Side-chain swaps in a minibinder against POP5

The target is ribonuclease P/MRP protein subunit POP5 from Batrachochytrium dendrobatidis.

Target sequence: MVRFKNRYLLCEIIFENGKISESLNLYQILNAIKESLSTNFGVFGLGVLAISLQVKYFNPFTGLAIVRVNRDYMRLVWACVSLITAINKRICMVKVVHVGGTIKLVQSQAIKYNQTIISKLRSDLVLSGN

Starting binder sequence: QKEEEKEIIIELINLIFYLFLLLWDILDDDDDDDDADKLEEIIEFLIPLAKKNGSKEAKIIVEILQEAKAEVEEKKKKKKKKKQ

The predicted pose of the binder on its target:
């Protein structure tokens, strides 16, 4: 039995000047992807939204997001995510850093990226506090 | 003092990540109501901790935690409807 229809995109959202976007939430990330889909693929993009697109995780302080999408539309959503240049009028770049077919594989990569980013935040705190 | 507040914020940011890992396991796997209750308890503990900090970062963290709580509550409603 073939298992499954979903892919998980681990995304890193990098804002201009490395600044954290304090006001962004999960719904604004979803809306940015929806707008990119509509702009770049019109009615077909709306169909992808209706079928499978979810933002499962977003942390505005680390810039990490996890996007769930049907396997058949994964490359289309990957392209649309990569084409995002601003979210809520804040200039940014969205980089897909890992793609996984299972939640557990994506979780293990997300743990590695989270630890790296948390270590950078802790290091920056020490340097700023000296 | 200000550095201690920033360290608390970084720890809360890290905890939010692990909360979302737990949410993922619970919300996508429909097999354990007790884990949803445990997650709700953790969120309820963290909200006042973040509110005590008072910083603008902490206010954003409170909003994230409140949204996560609402998502857990909505999932619990859906499970109750299925079982009735």
């Amino acid at each position: 039995m073939v298992r499954f229809k979903n892919r998980y995109l681990l995304c890193e959202i990098i804002f201009e000047n490395g600044k954290i976007s304090e006001s962004l939430n999960l719904y604004q990330i979803l809306n940015a992807i929806k707008e990119s889909l509509s702009t770049n693929f019109g009615v077909f993009g709306l169909g992808v939204l209706a079928i499978s697109l979810q933002v499962k995780y977003f942390n505005p302080f680390t810039g990490l997001a996890i996007v769930r999408v049907n396997r058949d539309y994964m490359r289309l959503v990957w392209a649309c995510v990569s084409l995002i240049t601003a979210i809520n009028k804040r200039i940014c770049m969205v980089k897909v850093v890992h793609v996984g077919g299972t939640i557990k594989l994506v979780q293990s990569q997300a743990i590695k990226y989270n630890q790296t980013i948390i270590s950078k935040l802790r290091s920056d705190l020490v340097l700023s506090g000296n | 003092q200000k550095e201690e507040e920033k360290e608390i914020i970084i720890e809360l940011i890290n905890l939010i990540f692990y909360l979302f890992l737990l949410l993922w396991d619970i919300l996508d796997d429909d097999d354990d109501d007790d884990d949803a209750d445990k997650l709700e308890e953790i969120i309820e503990f963290l909200i006042p901790l973040a509110k005590k900090n008072g910083s603008k970062e902490a206010k954003i963290i409170v909003e994230i935690l409140q949204e996560a709580k609402a998502e857990v509550e909505e999932k619990k409603k859906k499970k109750k409807k299925k079982k009735q």

All structures and binding effects here are computed predictions, not measurements.

Trial 1. What does Leu21→His, in the binder's first helix, do to the starting design?

Result: It makes a poorer predicted binder, so the starting design remains the running best. Leu21 rests against the target's Gln107 and Ile111, whereas the histidine variant cannot be placed reliably. A polar ring probably suits this partly greasy helix surface less well than leucine does.

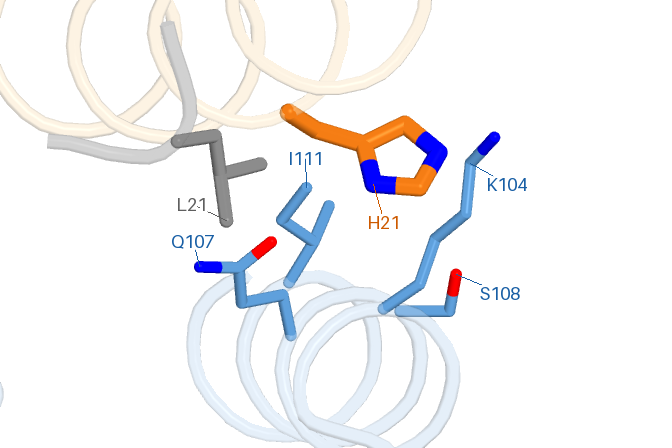
Leu21→His, with the old side chain in gray, the new one in orange, and target residues Lys104, Gln107, Ser108 and Ile111 in blue. Here and below, any dashes link polar atoms that lie close in one sampled model; some don't hold up in repeat predictions, and the text doesn't count them.

Trial 2. How about Tyr18→Glu, one turn earlier on that helix?

Result: The variant is predicted to bind worse and is dropped. Tyr18 hydrogen-bonds to the target's Gln115, and with glutamate no dependable complex emerges. The shorter, charged side chain may be unable to replace that bond or the ring's surface.

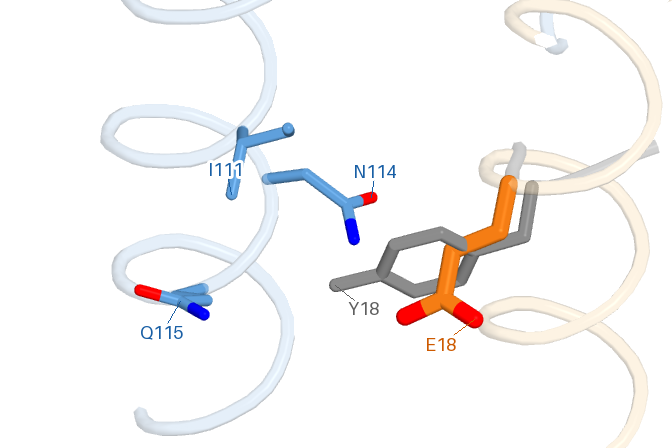
Tyr18→Glu beside the target's Ile111, Asn114 and Gln115.

Trial 3. What follows from Trp24→Ile + Glu67→Asn, in the first and third helices?

Result: This is a better predicted binder, and it becomes the running best. Ile24 touches the same target residues as tryptophan did: Tyr8, Lys56, Ile66 and Ile103. Position 67 has no lasting contact in either form. The binder's Tyr18 now reaches the target's Ile111, and its Leu21 and Asp25 reach Ile103, while its third helix loses some packing against the target's Glu22 and Phe61. A smaller residue at 24 may let the first helix settle closer, but neither swap is tested alone.

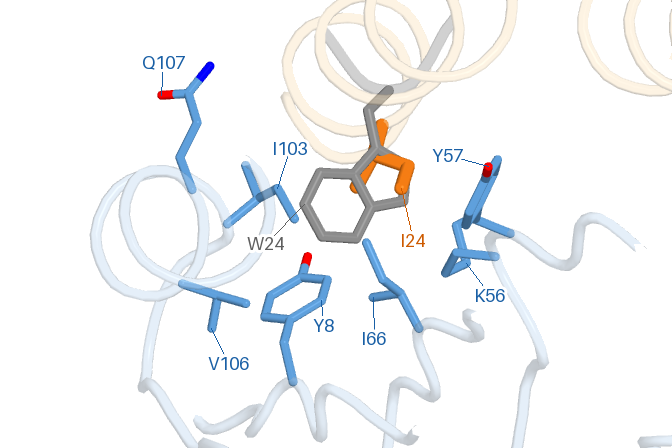
Trp24→Ile among target residues including Tyr8, Lys56, Ile66 and Ile103.

Trial 4. Where does Tyr18→Phe + Glu57→Ile take the design?

Result: It is predicted to bind far worse, and neither swap is kept. Phenylalanine lacks the hydroxyl with which Tyr18 can bond to the target's Gln115. Glu57, in the binder's third helix, lies against the target's Phe61 and near the like-charged Glu22. Removing that repulsion sounds helpful, yet the variant has no trustworthy placement, and either swap could be responsible.

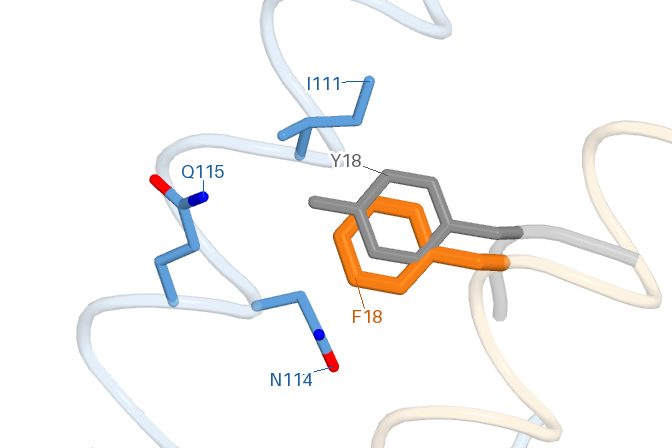
Tyr18→Phe with the target's Ile111, Asn114 and Gln115.

Trial 5. What happens with Phe20→Val in the first helix?

Result: A far poorer predicted binder emerges, and Phe20 stays. Its ring lies against Tyr57 on a target strand, and with valine the binder's position becomes uncertain. A small, branched side chain probably cannot cover the tyrosine as an aromatic ring does.

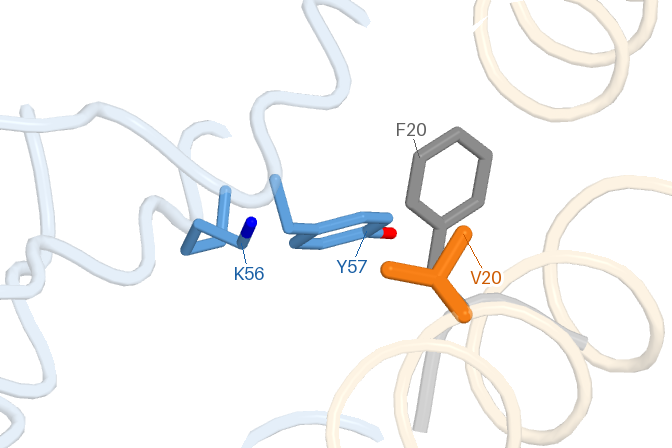
Phe20→Val near the target's Lys56 and Tyr57.

Trial 6. Asp28→Glu lengthens an acid at the end of the first helix by one carbon. What is the effect?

Result: The design is predicted to bind worse, so the running best stands. Asp28 hydrogen-bonds to the target's Tyr8 and forms salt bridges with its Lys56 and Arg68. Glutamate retains only the Arg68 bridge, suggesting that in this design the longer chain positions its charge less well.

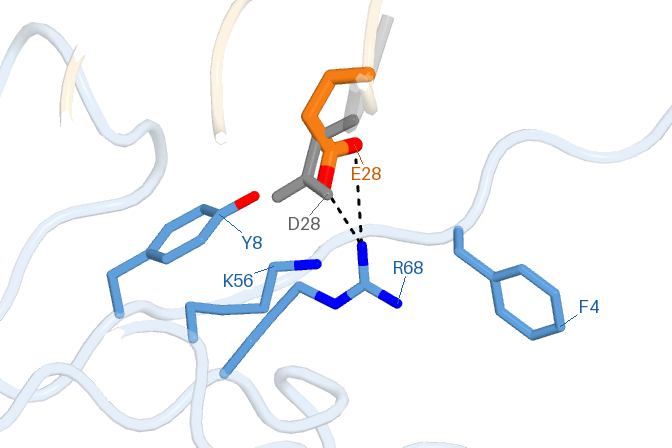
Asp28→Glu with the target's Phe4, Tyr8, Lys56 and Arg68.

Trial 7. And Ile60→Val, which takes a carbon from a third-helix side chain?

Result: Predicted binding is about the same, and Ile60 is retained. Isoleucine touches the target's Glu22 and Phe61, while valine touches Pro60 and Phe61. The binder's Tyr18 and Asp25 also lose polar links to the target. Either hydrophobic residue seems adequate beside Phe61.

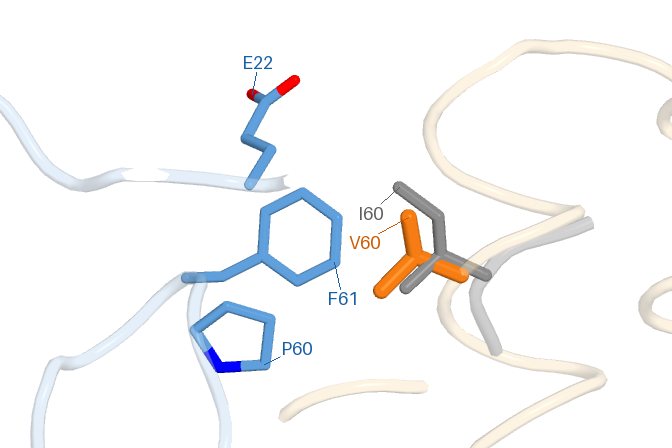
Ile60→Val beside the target's Glu22, Pro60 and Phe61.

Trial 8. What comes of Glu3→Gly + Phe20→Val + Glu57→Phe?

Result: The combination is predicted to bind far worse and is discarded. In the running best, Glu3 meets the target's Leu125 and Gly129, Phe20 meets Tyr57, and Glu57 meets Phe61. No reliable structure shows what replaces these contacts. Val20 was very costly alone and may suffice to explain the loss, leaving the other swaps unjudged.

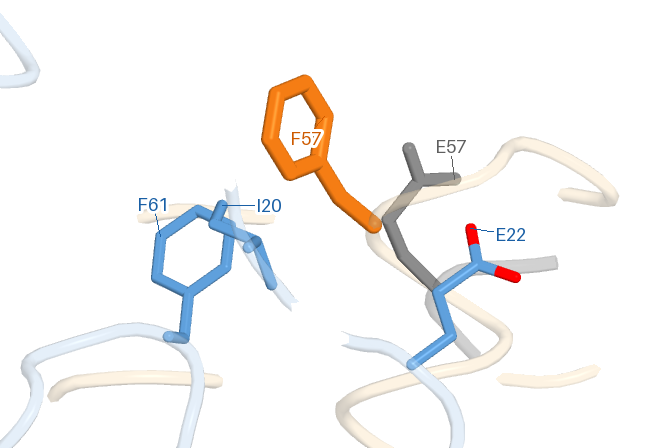
Glu57→Phe near the target's Ile20, Glu22 and Phe61.

Trial 9. How does Asn14→Ala + Asp28→Asn + Glu71→Met fare?

Result: This is a far poorer predicted binder, and it is set aside. The binder's Asn14 hydrogen-bonds to the target's Asn114, while Asp28 and the third helix's Glu71 both pair with the target's Lys56. The swaps remove an amide and two negative charges, and no convincing complex is found. Lost polar pairing is a plausible cause, though the blame cannot be divided.

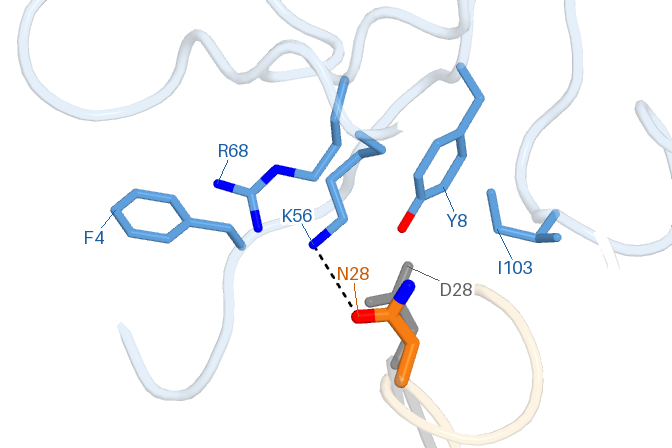
Asp28→Asn among target residues including Tyr8, Lys56 and Arg68.

Trial 10. What about Phe17→Leu, midway along the first helix?

Result: The variant is predicted to bind far better and becomes the running best. Leucine keeps the ring's target partners, Tyr57, Ala110, Ile111 and Asn114. The binder's Ile13 gains a backbone hydrogen bond to the target's Asn59, and its Ile61 regains Phe61, although Ile24 and Asp25 lose some packing. The smaller, more flexible side chain probably fits more easily between the target's strand and helix, letting nearby residues close in.

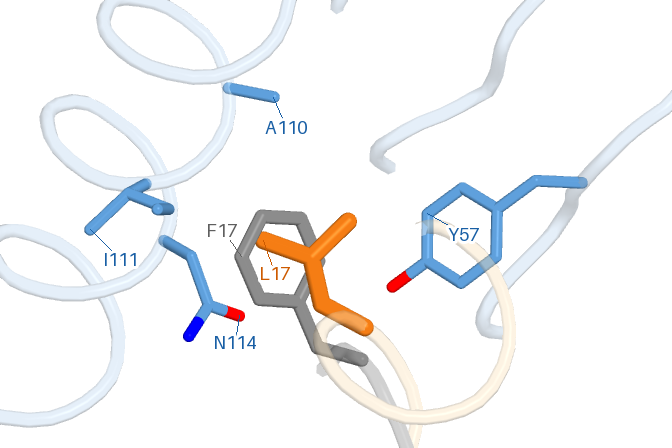
Phe17→Leu amid the target's Tyr57, Ala110, Ile111 and Asn114.

Trial 11. What would you expect from Lys6→Trp + Ile60→Lys?

Result: The pair gives a far poorer predicted binder and is not kept. Lys6, in the first helix, leans on the target's Leu125, and Ile60 on its Glu22 and Phe61. The variant's arrangement is too uncertain to read. A charge beside Phe61 or a bulky ring beside Leu125 could each be at fault.

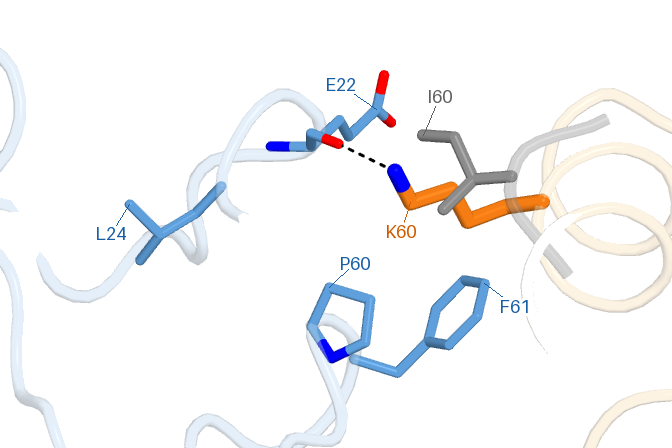
Ile60→Lys with the target's Glu22, Leu24, Pro60 and Phe61.

Trial 12. How does the design respond to Glu11→Pro + Phe20→Leu + Asp25→Glu, all in the first helix?

Result: It is predicted to bind far worse, so all three are dropped. The swaps remove Glu11's salt bridge to the target's Arg122 and the ring facing Tyr57, while Asp25 only grazed the target's Ile103 and Lys104. The new contacts cannot be established. Proline tends to disrupt helices, which makes it a suspect, but its effect is not isolated.

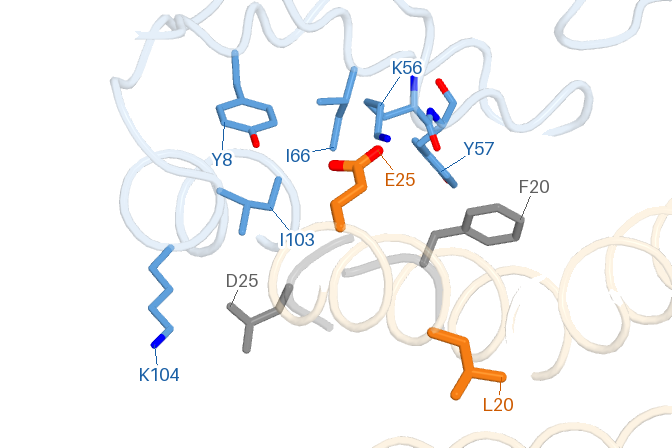
Asp25→Glu and Phe20→Leu, overlaid on the earlier design's pose, near target residues including Tyr57, Ile103 and Lys104.

Trial 13. What does Ile13→Leu + Glu57→Phe bring?

Result: A far poorer predicted binder, which leaves the running best unchanged. Leu13 still touches the target's Phe61 and Ile118 but loses the backbone bond to Asn59. Phe57 keeps contact with Phe61 and removes the repulsion with the target's Glu22. Links to the target's Gln115, Leu121 and Arg122 are also lost, suggesting that one or both swaps shift the first helix.

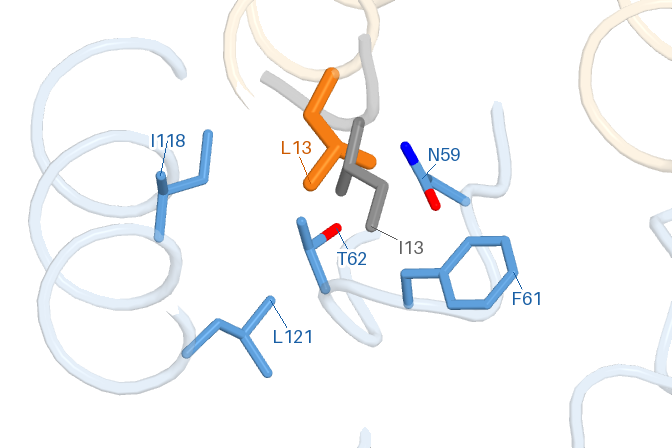
Ile13→Leu among target residues including Asn59, Phe61 and Ile118.

Trial 14. What happens with Glu3→Arg + Asp28→Glu + Asp29→Asn, around the two ends of the first helix?

Result: This design is predicted to bind better and becomes the running best. Arg3 settles against the target's Leu125, which Glu3 by now only brushed. Glu28 keeps the bonds to the target's Tyr8, Lys56 and Arg68, and also packs against Tyr8. Loop position 29 has no stable contact before or after, while the binder's Ile16 now reaches the target's Asn59. Glu28 lost partners in trial 6, so its fit apparently depends on the surrounding design, and no single swap can claim this gain.

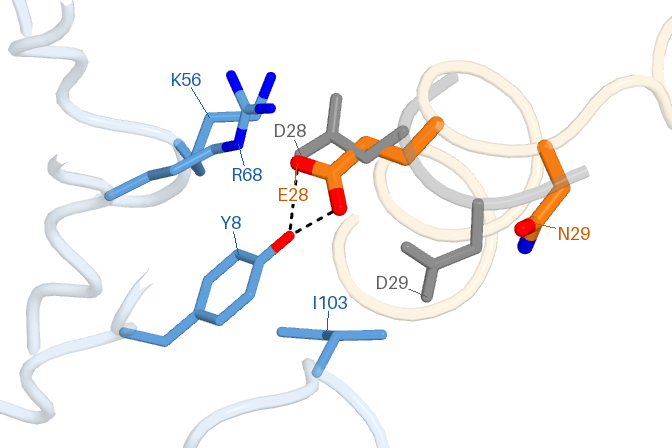
Asp28→Glu and Asp29→Asn with the target's Tyr8, Lys56, Arg68 and Ile103.

Trial 15. What does adding a hydroxyl through Phe20→Tyr do?

Result: Predicted binding is essentially unchanged, and Phe20 stays. Both rings lie against the target's Tyr57, and the hydroxyl finds no new partner.

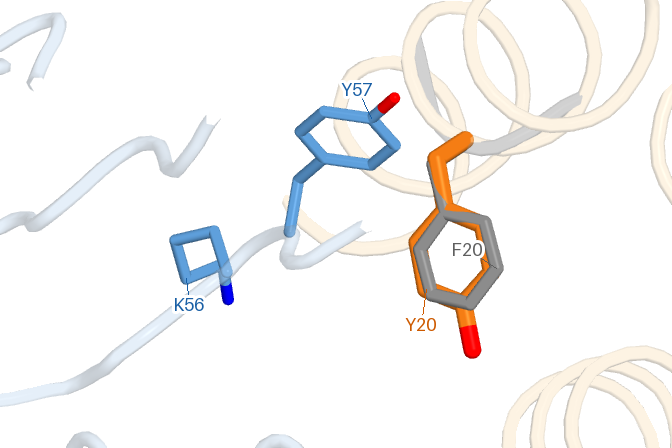
Phe20→Tyr beside the target's Lys56 and Tyr57.

Trial 16. How does Phe20→Val fare in the present running best?

Result: It is predicted to bind worse and is not adopted. Valine still touches the target's Tyr57, but the binder's Ile16 loses Asn59. Together with the tolerance of tyrosine, this suggests that position 20 benefits from a broad aromatic face.

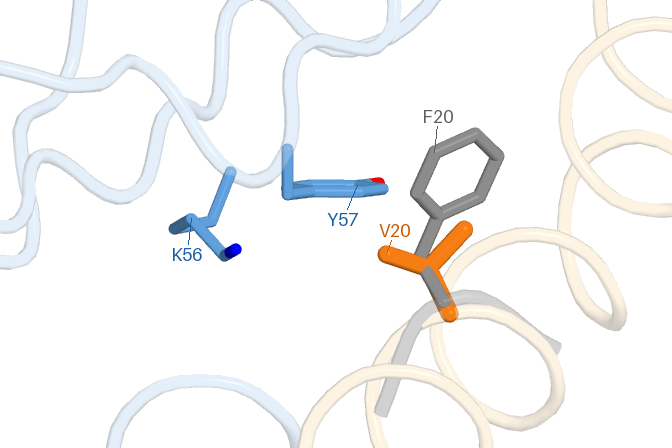
Phe20→Val beside the target's Lys56 and Tyr57.

The overall best is the design from trial 14, a far better predicted binder than the start, with a confidently modelled interface. It carries Glu3→Arg + Phe17→Leu + Trp24→Ile + Asp28→Glu + Asp29→Asn + Glu67→Asn.

Final binder sequence: QKREEKEIIIELINLILYLFLLLIDILENDDDDDDADKLEEIIEFLIPLAKKNGSKEAKIIVEILQNAKAEVEEKKKKKKKKKQ

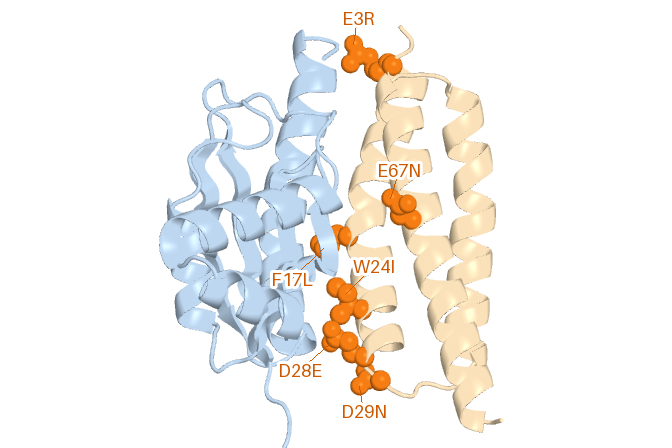
The final complex, with the target in pale blue, the binder in pale orange, and side chains that differ from the start as orange spheres.

So what does this target want from a binder? The predictions favor a first helix with medium-sized aliphatic residues at its center: leucine at 17, the clearest single gain, leucine at 21, and probably isoleucine at 24. Beside them they favor an aromatic ring at 20 for the target's Tyr57 and tyrosine at 18 for Gln115. An acid at 28 does best when it reaches the target's Tyr8, Lys56 and Arg68 together.

The binder's Glu11, Ile13 and Asn14 appear worth keeping, though they were changed only in combinations, as does a hydrophobic residue at 60 facing the target's Phe61. The predictions disfavor histidine at 21, glutamate at 18 and valine at 20. With less certainty, they also argue against proline in the first helix, neutralizing the acids facing the target's Lys56, and making binder position 57 hydrophobic.